Designing a minibinder against bacterial thioredoxin

Our target is bacterial thioredoxin, a small protein that reduces disulfide bonds in other proteins.

Target sequence: MSQTVAVTDSDFEEKVIKSKDPVLVDFWAPWCAPCMSVAPTLDELSNEYSGKVLIAKMNVDENANIPVNYGVRSIPYMALFKDGQIVDSIVGAVPKDQLVKMLDKTIAS

We start from a minibinder of 90 residues: SPKKLYEVQFIQDEGNPDSSVVNKLMEAFLNLEGYQYEAFKEDGKLHYEIKAKMDEEEVEEFEELLEELKEEYGLSDEELSLDEIEIEDQ

Backbone model:
């Protein structure tokens, strides 16, 4: 079962910025084929990193403010937040091992 | 042979998207080194950009695939293209 969490403009502060765990935020949209291609990988990671990294998803068609604030243009855009700050990001669907490297680096730091 | 960075660009109308071309491109690039696949909307079009490292043989194979797709789906060079791009410094 996936443990990804939907976030919106209204709850981003509470669920992402104030989170005690690092949060990987996936900015996506239903029309985005590469977003769909990486979604199963994010589902796997949500279980593998349960209790270590929260995987959050924000639909940019339904939420305009946060994506604009972070300059999101191309999707998927996956930004890793730690202590309320972006510490790493990936634009585009990439192989799972690249996401694993990013998450592991952040957990170890 | 050394690999260089290439970009495949595919553009289709957002009002009636057909996933067939995108799926065929995805099947081909998933085995390439360092692939990166993204999308954005501009002027009523869906833009797909796929970057991957390819050697000369892989480039030739992709060029053949793109020609087959253009013929099968009636696509122009503007709608489906492959270009070498520069690798950014690390």
């Amino acid at each position: 079962m996936s443990q990804t969490v939907a976030v919106t403009d209204s709850d981003f502060e509470e669920k992402v910025i104030k989170s005690k765990d690092p949060v990987l935020v996936d900015f996506w949209a239903p029309w985005c084929a590469p977003c769909m291609s990486v979604a199963p990988t994010l589902d796997e990671l949500s279980n593998e990193y349960s209790g270590k990294v929260l995987i959050a998803k924000m639909n940019v068609d339904e939420n305009a403010n946060i994506p604009v604030n972070y300059g999101v243009r191309s999707i998927p855009y996956m930004a890793l937040f730690k202590d309320g700050q972006i510490v790493d990001s990936i634009v585009g669907a990439v192989p799972k091992d690249q996401l694993v490297k990013m998450l592991d680096k952040t957990i170890a730091s | 042979s050394p690999k260089k960075l290439y970009e495949v660009q595919f553009i289709q109308d957002e009002g009636n998207p057909d996933s067939s071309v995108v799926n065929k491109l995805m099947e081909a690039f998933l085995n390439l080194e360092g692939y990166q696949y993204e999308a954005f909307k501009e002027d009523g079009k869906l833009h797909y950009e796929i970057k991957a490292k390819m050697d000369e043989e892989e480039v030739e194979e992709f060029e053949e695939l793109l020609e087959e797709l253009k013929e099968e789906y009636g696509l122009s060079d503007e709608e489906l293209s492959l270009d070498e791009i520069e690798i950014e410094d690390q």

The site on the target includes Trp31 and Cys32 in a loop, the helical residues Ala33, Pro34 and Ser37, and two stretches running from strand into loop, Arg73 to Pro76 and Val91 to Pro95. The binder meets it mainly with its second strand, helped by the preceding loop and the third strand.

Each mutant is compared with the template, our best design up to that point. Every structure and every effect on binding here comes from computation, not from experiment.

Leu46, on the binder's third strand, packs against the target's Trp31. Does changing Leu46 to Ile raise predicted binding?

Result: It does, and this mutant becomes the template. Ile46 lies against the same tryptophan, so the contacts alone do not explain the gain. Isoleucine branches at its beta carbon and favors strands, which may steady this part of the binder.

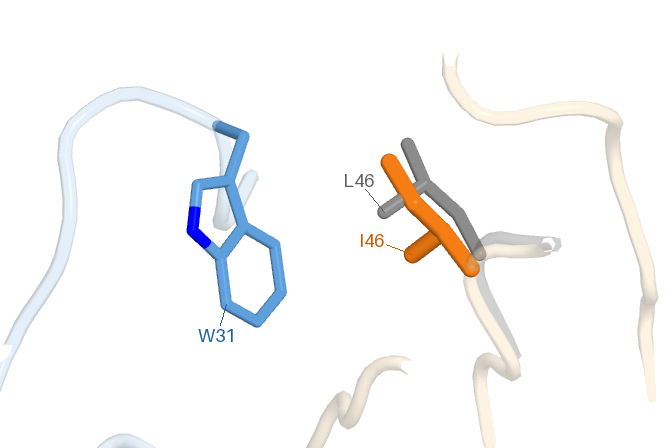
Leu46 to Ile beside the target's Trp31, with the old side chain gray, the new one orange and target residues blue. These views use one predicted model apiece and draw its polar contacts as dashes; some don't hold up in repeat predictions, and the text doesn't count them.

Gln36, on the binder's second strand, hydrogen bonds to the backbone of the target's Val91 and packs against Val91 and Val94. Is the Gln36 to Thr mutant expected to bind worse?

Result: Yes, worse, so Gln36 stays. Threonine keeps only the contact with Val94. It suits a strand, but is probably too short to reach the backbone of Val91.

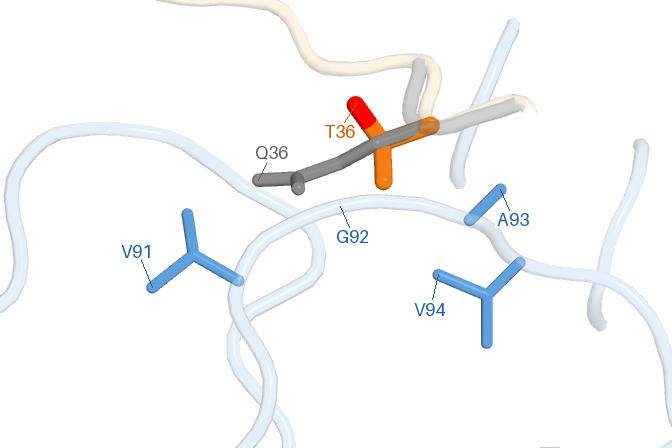
Gln36 to Thr, with the target's Val91, Gly92, Ala93 and Val94.

Along the same strand, Glu38 hydrogen bonds to the target's Ser74 and rests against Ser74 and Val91. How would predicted binding shift with Glu38 to Asp?

Result: It would probably strengthen, and Asp38 joins Ile46 in the template. Aspartate keeps those interactions, while the binder's Tyr35 gains a contact with the target's Ala93. The same acidic group on a shorter side chain may let the strand settle more snugly.

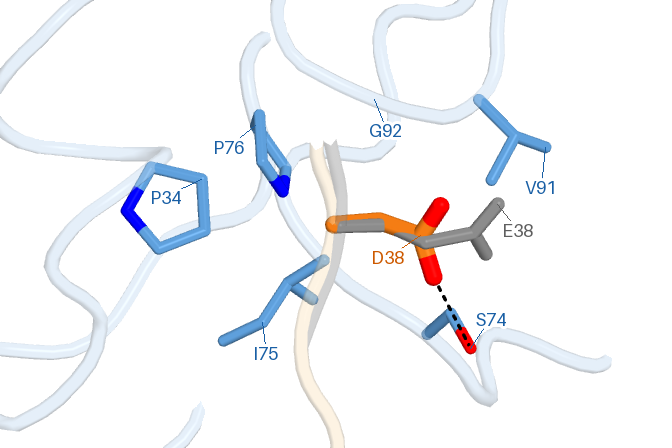
Glu38 to Asp among target residues including Ser74, Ile75 and Val91.

Glu33 sits in the binder's loop before that strand and has no lasting contact with the target. Is Glu33 to Gly harmful or helpful to the modelled complex?

Result: Very harmful, and we keep Glu33. Glycine only grazes the target's Pro95, and three contacts disappear: binder Tyr35 with target Ala93, binder Gln36 with target Val94, and binder Tyr37 with target Ala33. Glycine's flexibility probably unsettles the loop that positions these residues.

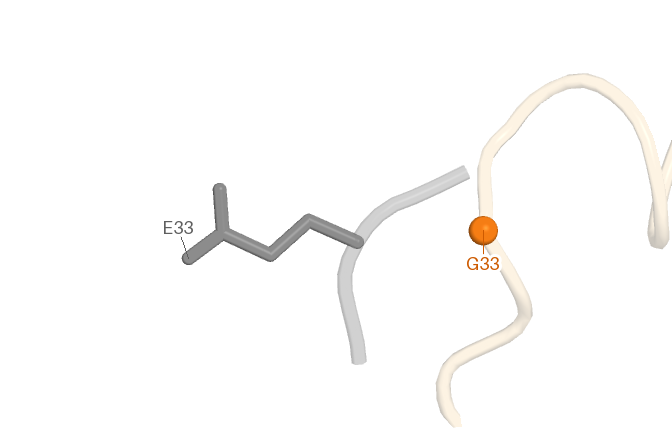
Glu33 to Gly, with no target residue near enough to draw.

Lys45, on the binder's third strand, also lacks a steady partner on the target. Would Lys45 to Tyr be a step backward for predicted binding?

Result: No, more like standing still, and the template is unchanged. The tyrosine finds no partner either. Neighboring side chains on a strand point in opposite directions, so sitting next to Ile46 need not bring a ring to the interface.

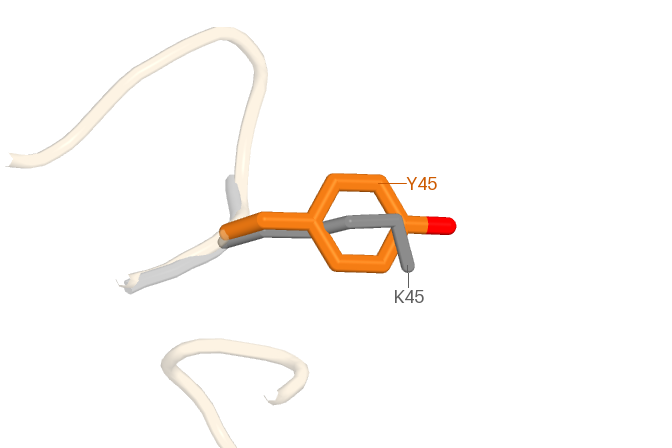
Lys45 to Tyr, with no target residue within drawing range.

The binder's loop residue Tyr35 lies against the target's Ala93, Val94 and Pro95. Does Tyr35 to Met improve predicted binding?

Result: It doesn't; it lowers it sharply, so Tyr35 remains. Methionine just brushes Ala93, and the binder's Gln36 loses the target's Val94. Aromatic rings pack well against proline, and a narrow, flexible chain apparently cannot cover this patch as the ring does.

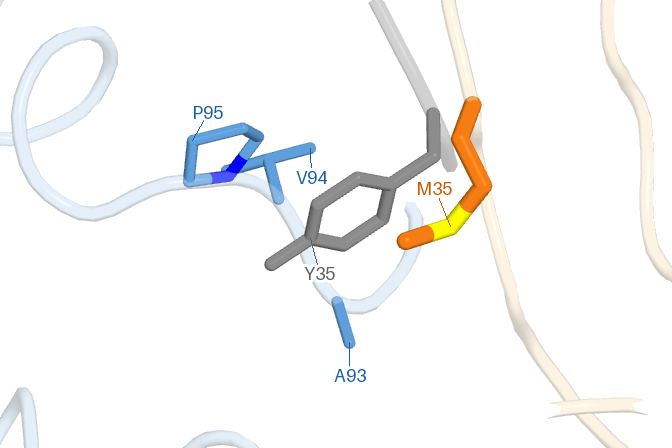
Tyr35 to Met beside the target's Ala93, Val94 and Pro95.

Return to the binder's Gln36, with its hydrogen bond to the target's Val91 backbone and its packing on Val91 and Val94. Is the Gln36 to Asp mutant going to bind worse in the model?

Result: Yes, far worse, and it is set aside. Aspartate hardly reaches the target's Val91 and Gly92. The binder also loses Tyr35's contact with target Ala93 and Asp38's hydrogen bond to target Ser74. Like threonine, aspartate is probably too short, and its charged carboxylate cannot donate a hydrogen bond to a backbone carbonyl as glutamine's amide can.

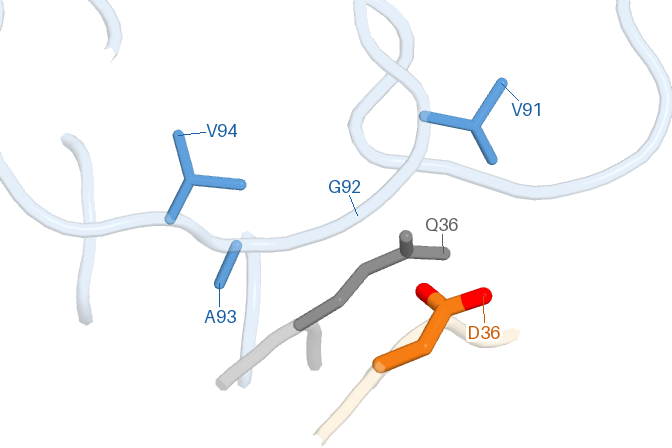
Gln36 to Asp, with the target's stretch from Val91 to Val94.

Tyr48, on the binder's third strand, packs against the target's Pro34. What would Tyr48 to Phe, which removes only a hydroxyl, do to predicted binding?

Result: It would likely weaken it greatly, so we retain Tyr48. The ring still meets Pro34, but the binder's Tyr35 leaves target Ala93 and its Asp38 stops hydrogen bonding to target Ser74. The hydroxyl may help hold the binder's shape or orientation, though the contacts do not show how.

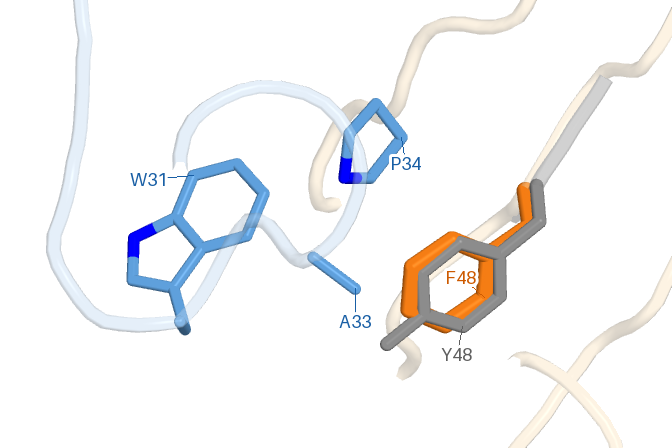
Tyr48 to Phe near the target's Trp31, Ala33 and Pro34.

Ala39, on the binder's second strand, touches the target's Pro34 and forms a backbone-to-backbone hydrogen bond with the target's Ile75. Does Ala39 to Val hurt or help the predicted complex?

Result: It hurts badly, and Ala39 stays. The mutant has no reliably predicted position on the target, so we cannot read its contacts. Where two backbones come this close, there is probably no room for valine's extra methyl groups.

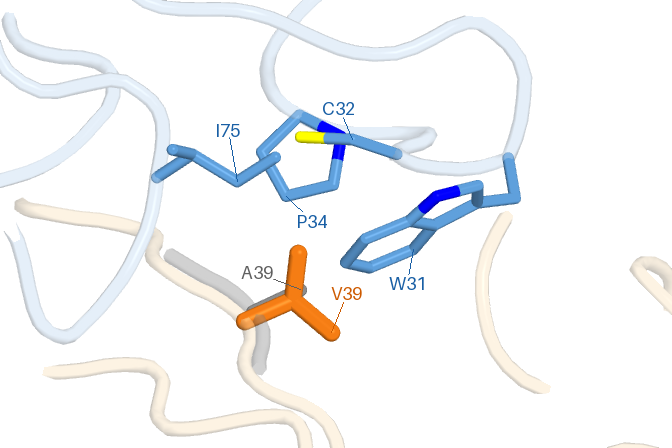
Ala39 to Val, with the target's Trp31, Cys32, Pro34 and Ile75.

The binder's Tyr37, on that same strand, packs against the target's Ala33 and Pro34, and its backbone hydrogen bonds to that of the target's Ala93. Would Tyr37 to Met set predicted binding back?

Result: No, it is a step forward, and the template now carries Met37, Asp38 and Ile46. Methionine preserves the backbone bond and packs against Pro34 and Ala93, while Met26 on the binder's first helix gains a contact with target Pro34. The slimmer side chain may fit this nonpolar space better and let the helix approach.

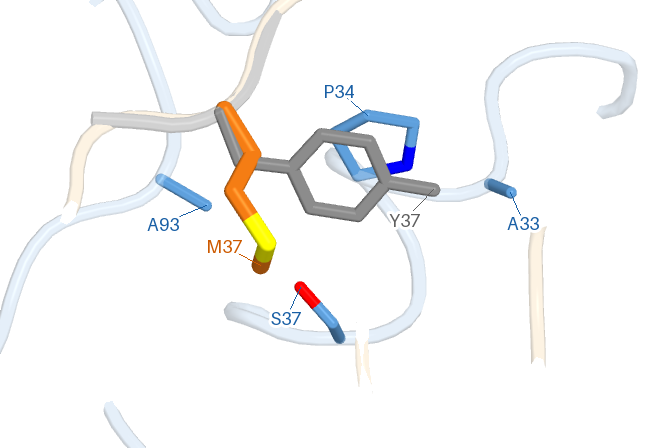
Tyr37 to Met beside the target's Ala33, Pro34, Ser37 and Ala93.

Leu30, on the binder's first helix, has no stable contact with the target. Does Leu30 to Glu raise predicted binding?

Result: It doesn't; binding is flat, and we keep Leu30. Glutamate skims the target's Ser37, and the binder's Ala39 loses its contact with target Pro34. The new charge probably stays in solvent at the rim of the interface.

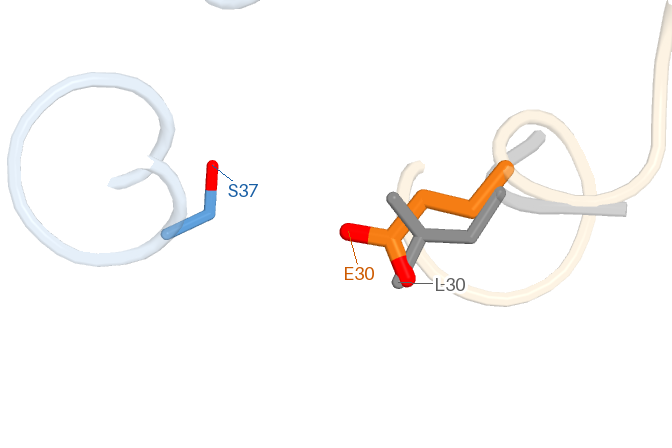
Leu30 to Glu near the target's Ser37.

The binder's Asp38 hydrogen bonds to the target's Ser74 and packs against Ser74 and Val91. Should we expect the Asp38 to Val mutant to bind worse?

Result: No, about equally, and Asp38 stays. Valine keeps the packing but loses the hydrogen bond. Binder Gln36 also stops packing against target Val91, and a salt bridge between binder Glu42 and target Arg73 disappears. Valine's liking for strands may offset these losses. Taken with the move from glutamate, this suggests that compactness matters more here than charge.

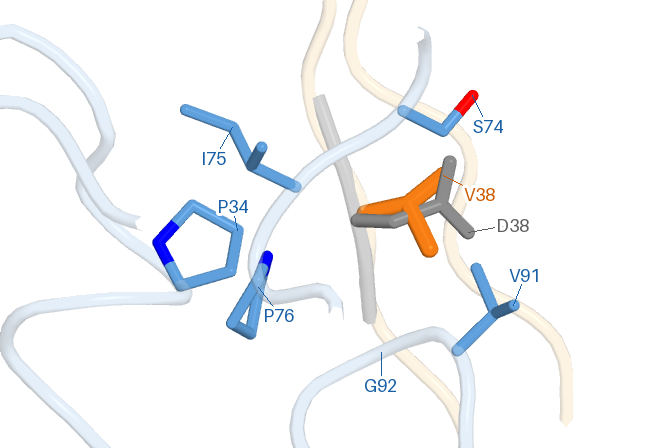
Asp38 to Val among target residues including Ser74, Ile75 and Val91.

Leu32, in the binder's loop before the second strand, makes no regular contact with the target. How would predicted binding respond to Leu32 to Ala?

Result: It would probably not shift, and the template stands. Alanine makes no steady contact either. The loop seems able to do without leucine's bulk here, although it suffered from glycine one position along.

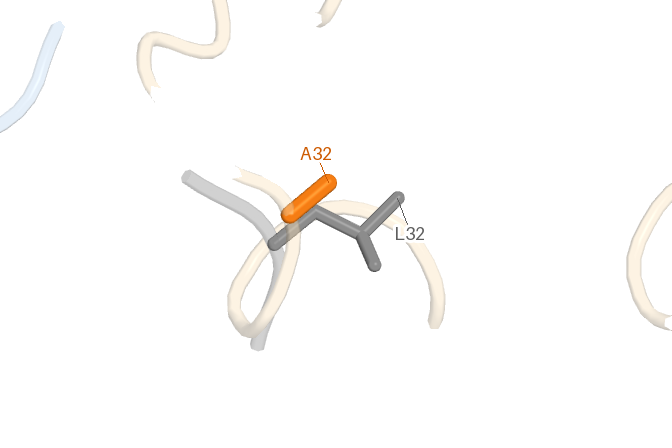
Leu32 to Ala, with no target residue close enough to show.

Lys24, on the binder's first helix, does not steadily touch the target. Is Lys24 to Arg harmful or helpful in the model?

Result: Neither; it is roughly neutral, and Lys24 remains. Arginine gains no partner, and exchanging one long, positive side chain for another probably leaves the helix much as it was.

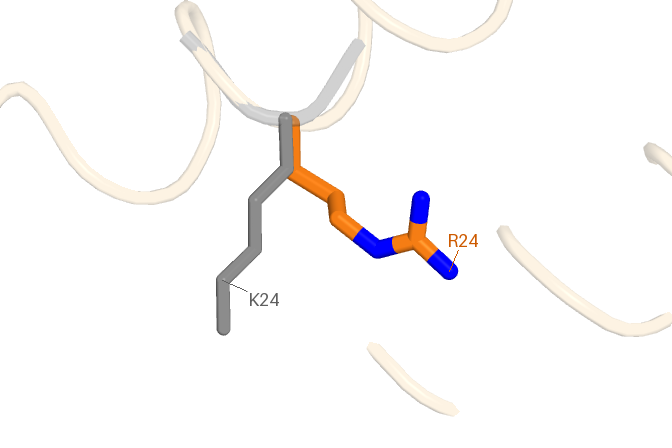
Lys24 to Arg, with no target residue in drawing range.

Lys70 lies on the binder's second helix, without a lasting target contact. Would Lys70 to Gln be a step backward for predicted binding?

Result: No, it leaves us about where we were, with the same template. Glutamine also stays clear of the target, so this positive charge appears to contribute little to the interface.

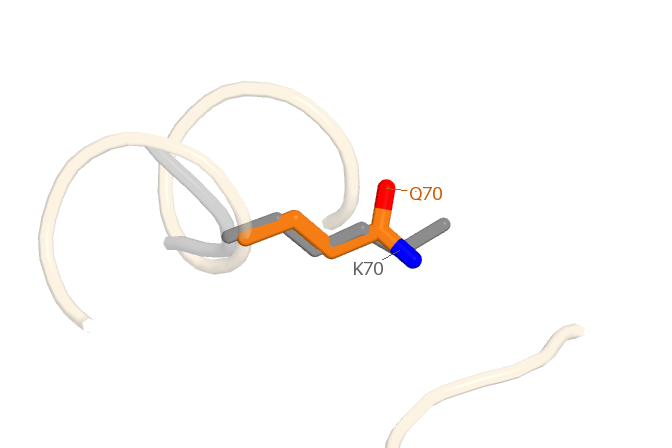
Lys70 to Gln, with no target residue near enough to appear.

Asp43, in the loop between the binder's second and third strands, has no steady target partner. Does Asp43 to Gly strengthen predicted binding?

Result: It doesn't; binding holds level, and we keep Asp43. Glycine adds no contact. Tight turns often accommodate glycine, which may be why it is tolerated here and costly at binder position 33.

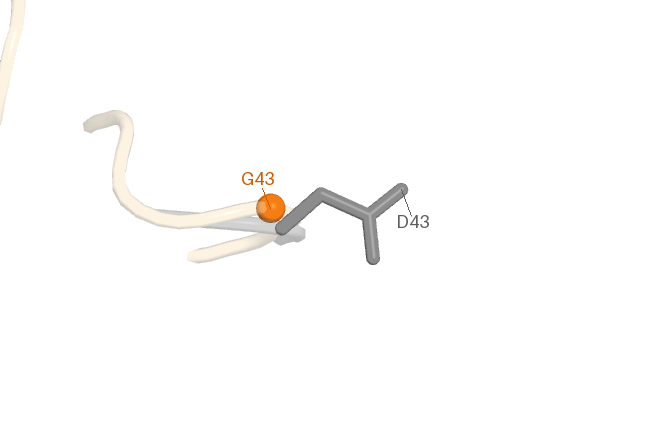
Asp43 to Gly, with no target residue close enough to draw.

Glu27, on the binder's first helix, makes no persistent contact with the target. Is the Glu27 to Ala mutant predicted to bind worse?

Result: No, about the same, so the template stays. Alanine likewise has no target partner, and because it favors helices it probably preserves the local structure.

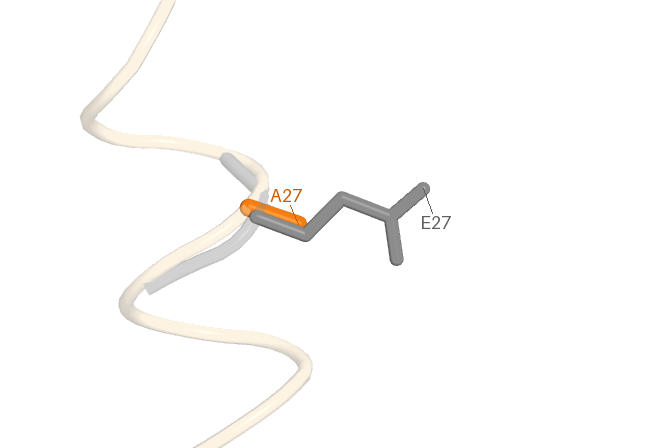
Glu27 to Ala, with no target residue near enough to show.

Phe40, on the binder's second strand, packs against the target's Arg73. How would predicted binding shift with Phe40 to Tyr?

Result: It would probably stay put, and Phe40 is kept. Tyrosine rests against the same arginine. Either ring can lie along its side chain, and the added hydroxyl seems to find no useful partner.

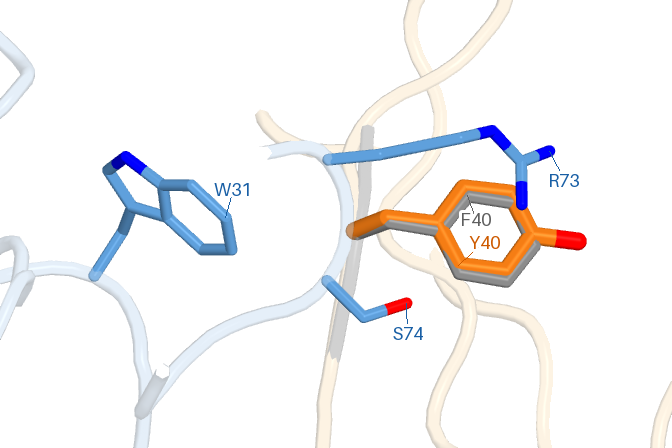
Phe40 to Tyr, with the target's Trp31, Arg73 and Ser74.

Next door, the binder's Lys41 lies against the target's Trp31. Is Lys41 to Trp harmful or helpful to the modelled complex?

Result: Harmful, so Lys41 stays. The new ring still meets Trp31, but the binder's Ala39 loses target Pro34. That contact also vanished with Leu30 to Glu at no clear cost, so it is an incomplete explanation. Lysine's flexible chain may fit the face of Trp31 better than a rigid ring, and its charge may interact favorably with that face.

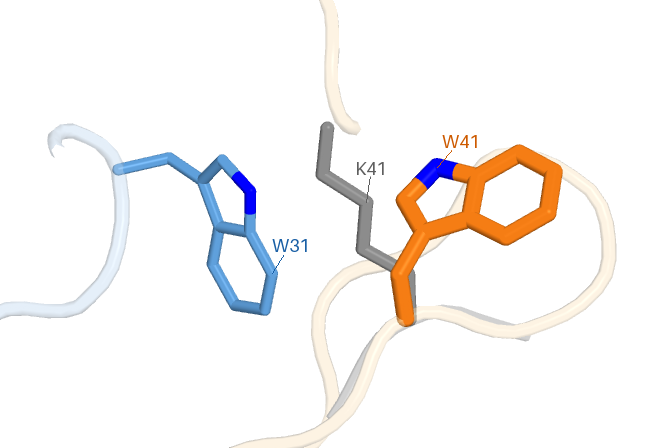
Lys41 to Trp beside the target's Trp31.

The best design overall carries Tyr37 to Met, Glu38 to Asp and Leu46 to Ile. It is predicted to bind far better than the starting design, and its interface is modelled with confidence.

Final sequence: SPKKLYEVQFIQDEGNPDSSVVNKLMEAFLNLEGYQMDAFKEDGKIHYEIKAKMDEEEVEEFEELLEELKEEYGLSDEELSLDEIEIEDQ

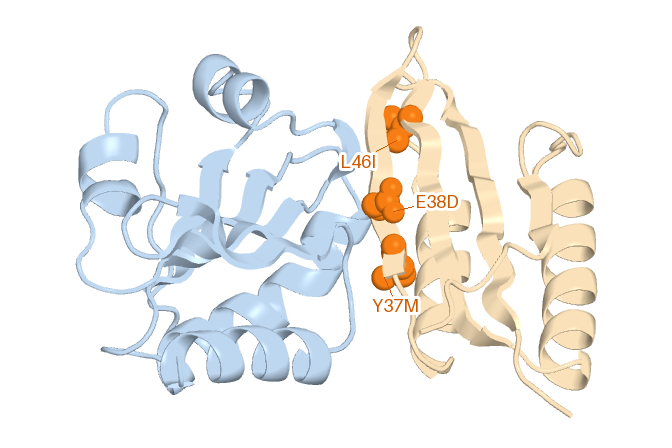
The whole final complex, with the target pale blue, the binder pale orange and the side chains that differ from the start as orange spheres.

So what does this thioredoxin want from a binder? The predictions favor a strand laid closely across the site, with backbone hydrogen bonds from binder positions 37 and 39 to the target's Ala93 and Ile75. Along that strand they favor a long hydrogen bond donor at 36, glutamine, to reach the target's Val91 backbone, and a flexible nonpolar methionine at 37. They favor a compact residue at 38 beside the target's Ser74, with aspartate and valine about equal, and the small alanine at 39.

Around this core, the modelled interface uses the binder's Tyr35 to cover the target's Ala93 to Pro95, and its Tyr48 to meet target Pro34. The binder's Val22 and Met26 both pack against target Ala33, with Met26 also reaching Pro34. The target's Trp31 is best served, among the residues tried, by lysine at binder position 41 and isoleucine at 46. Its Arg73 accepts either phenylalanine or tyrosine at binder position 40 and forms a salt bridge with the binder's Glu42.

On the binder, the predictions argue against shortening Gln36, adding bulk at 39 or 41, removing the ring of Tyr35 or the hydroxyl of Tyr48, and placing glycine at 33. The other substitutions tried at positions without a steady target contact make little predicted difference.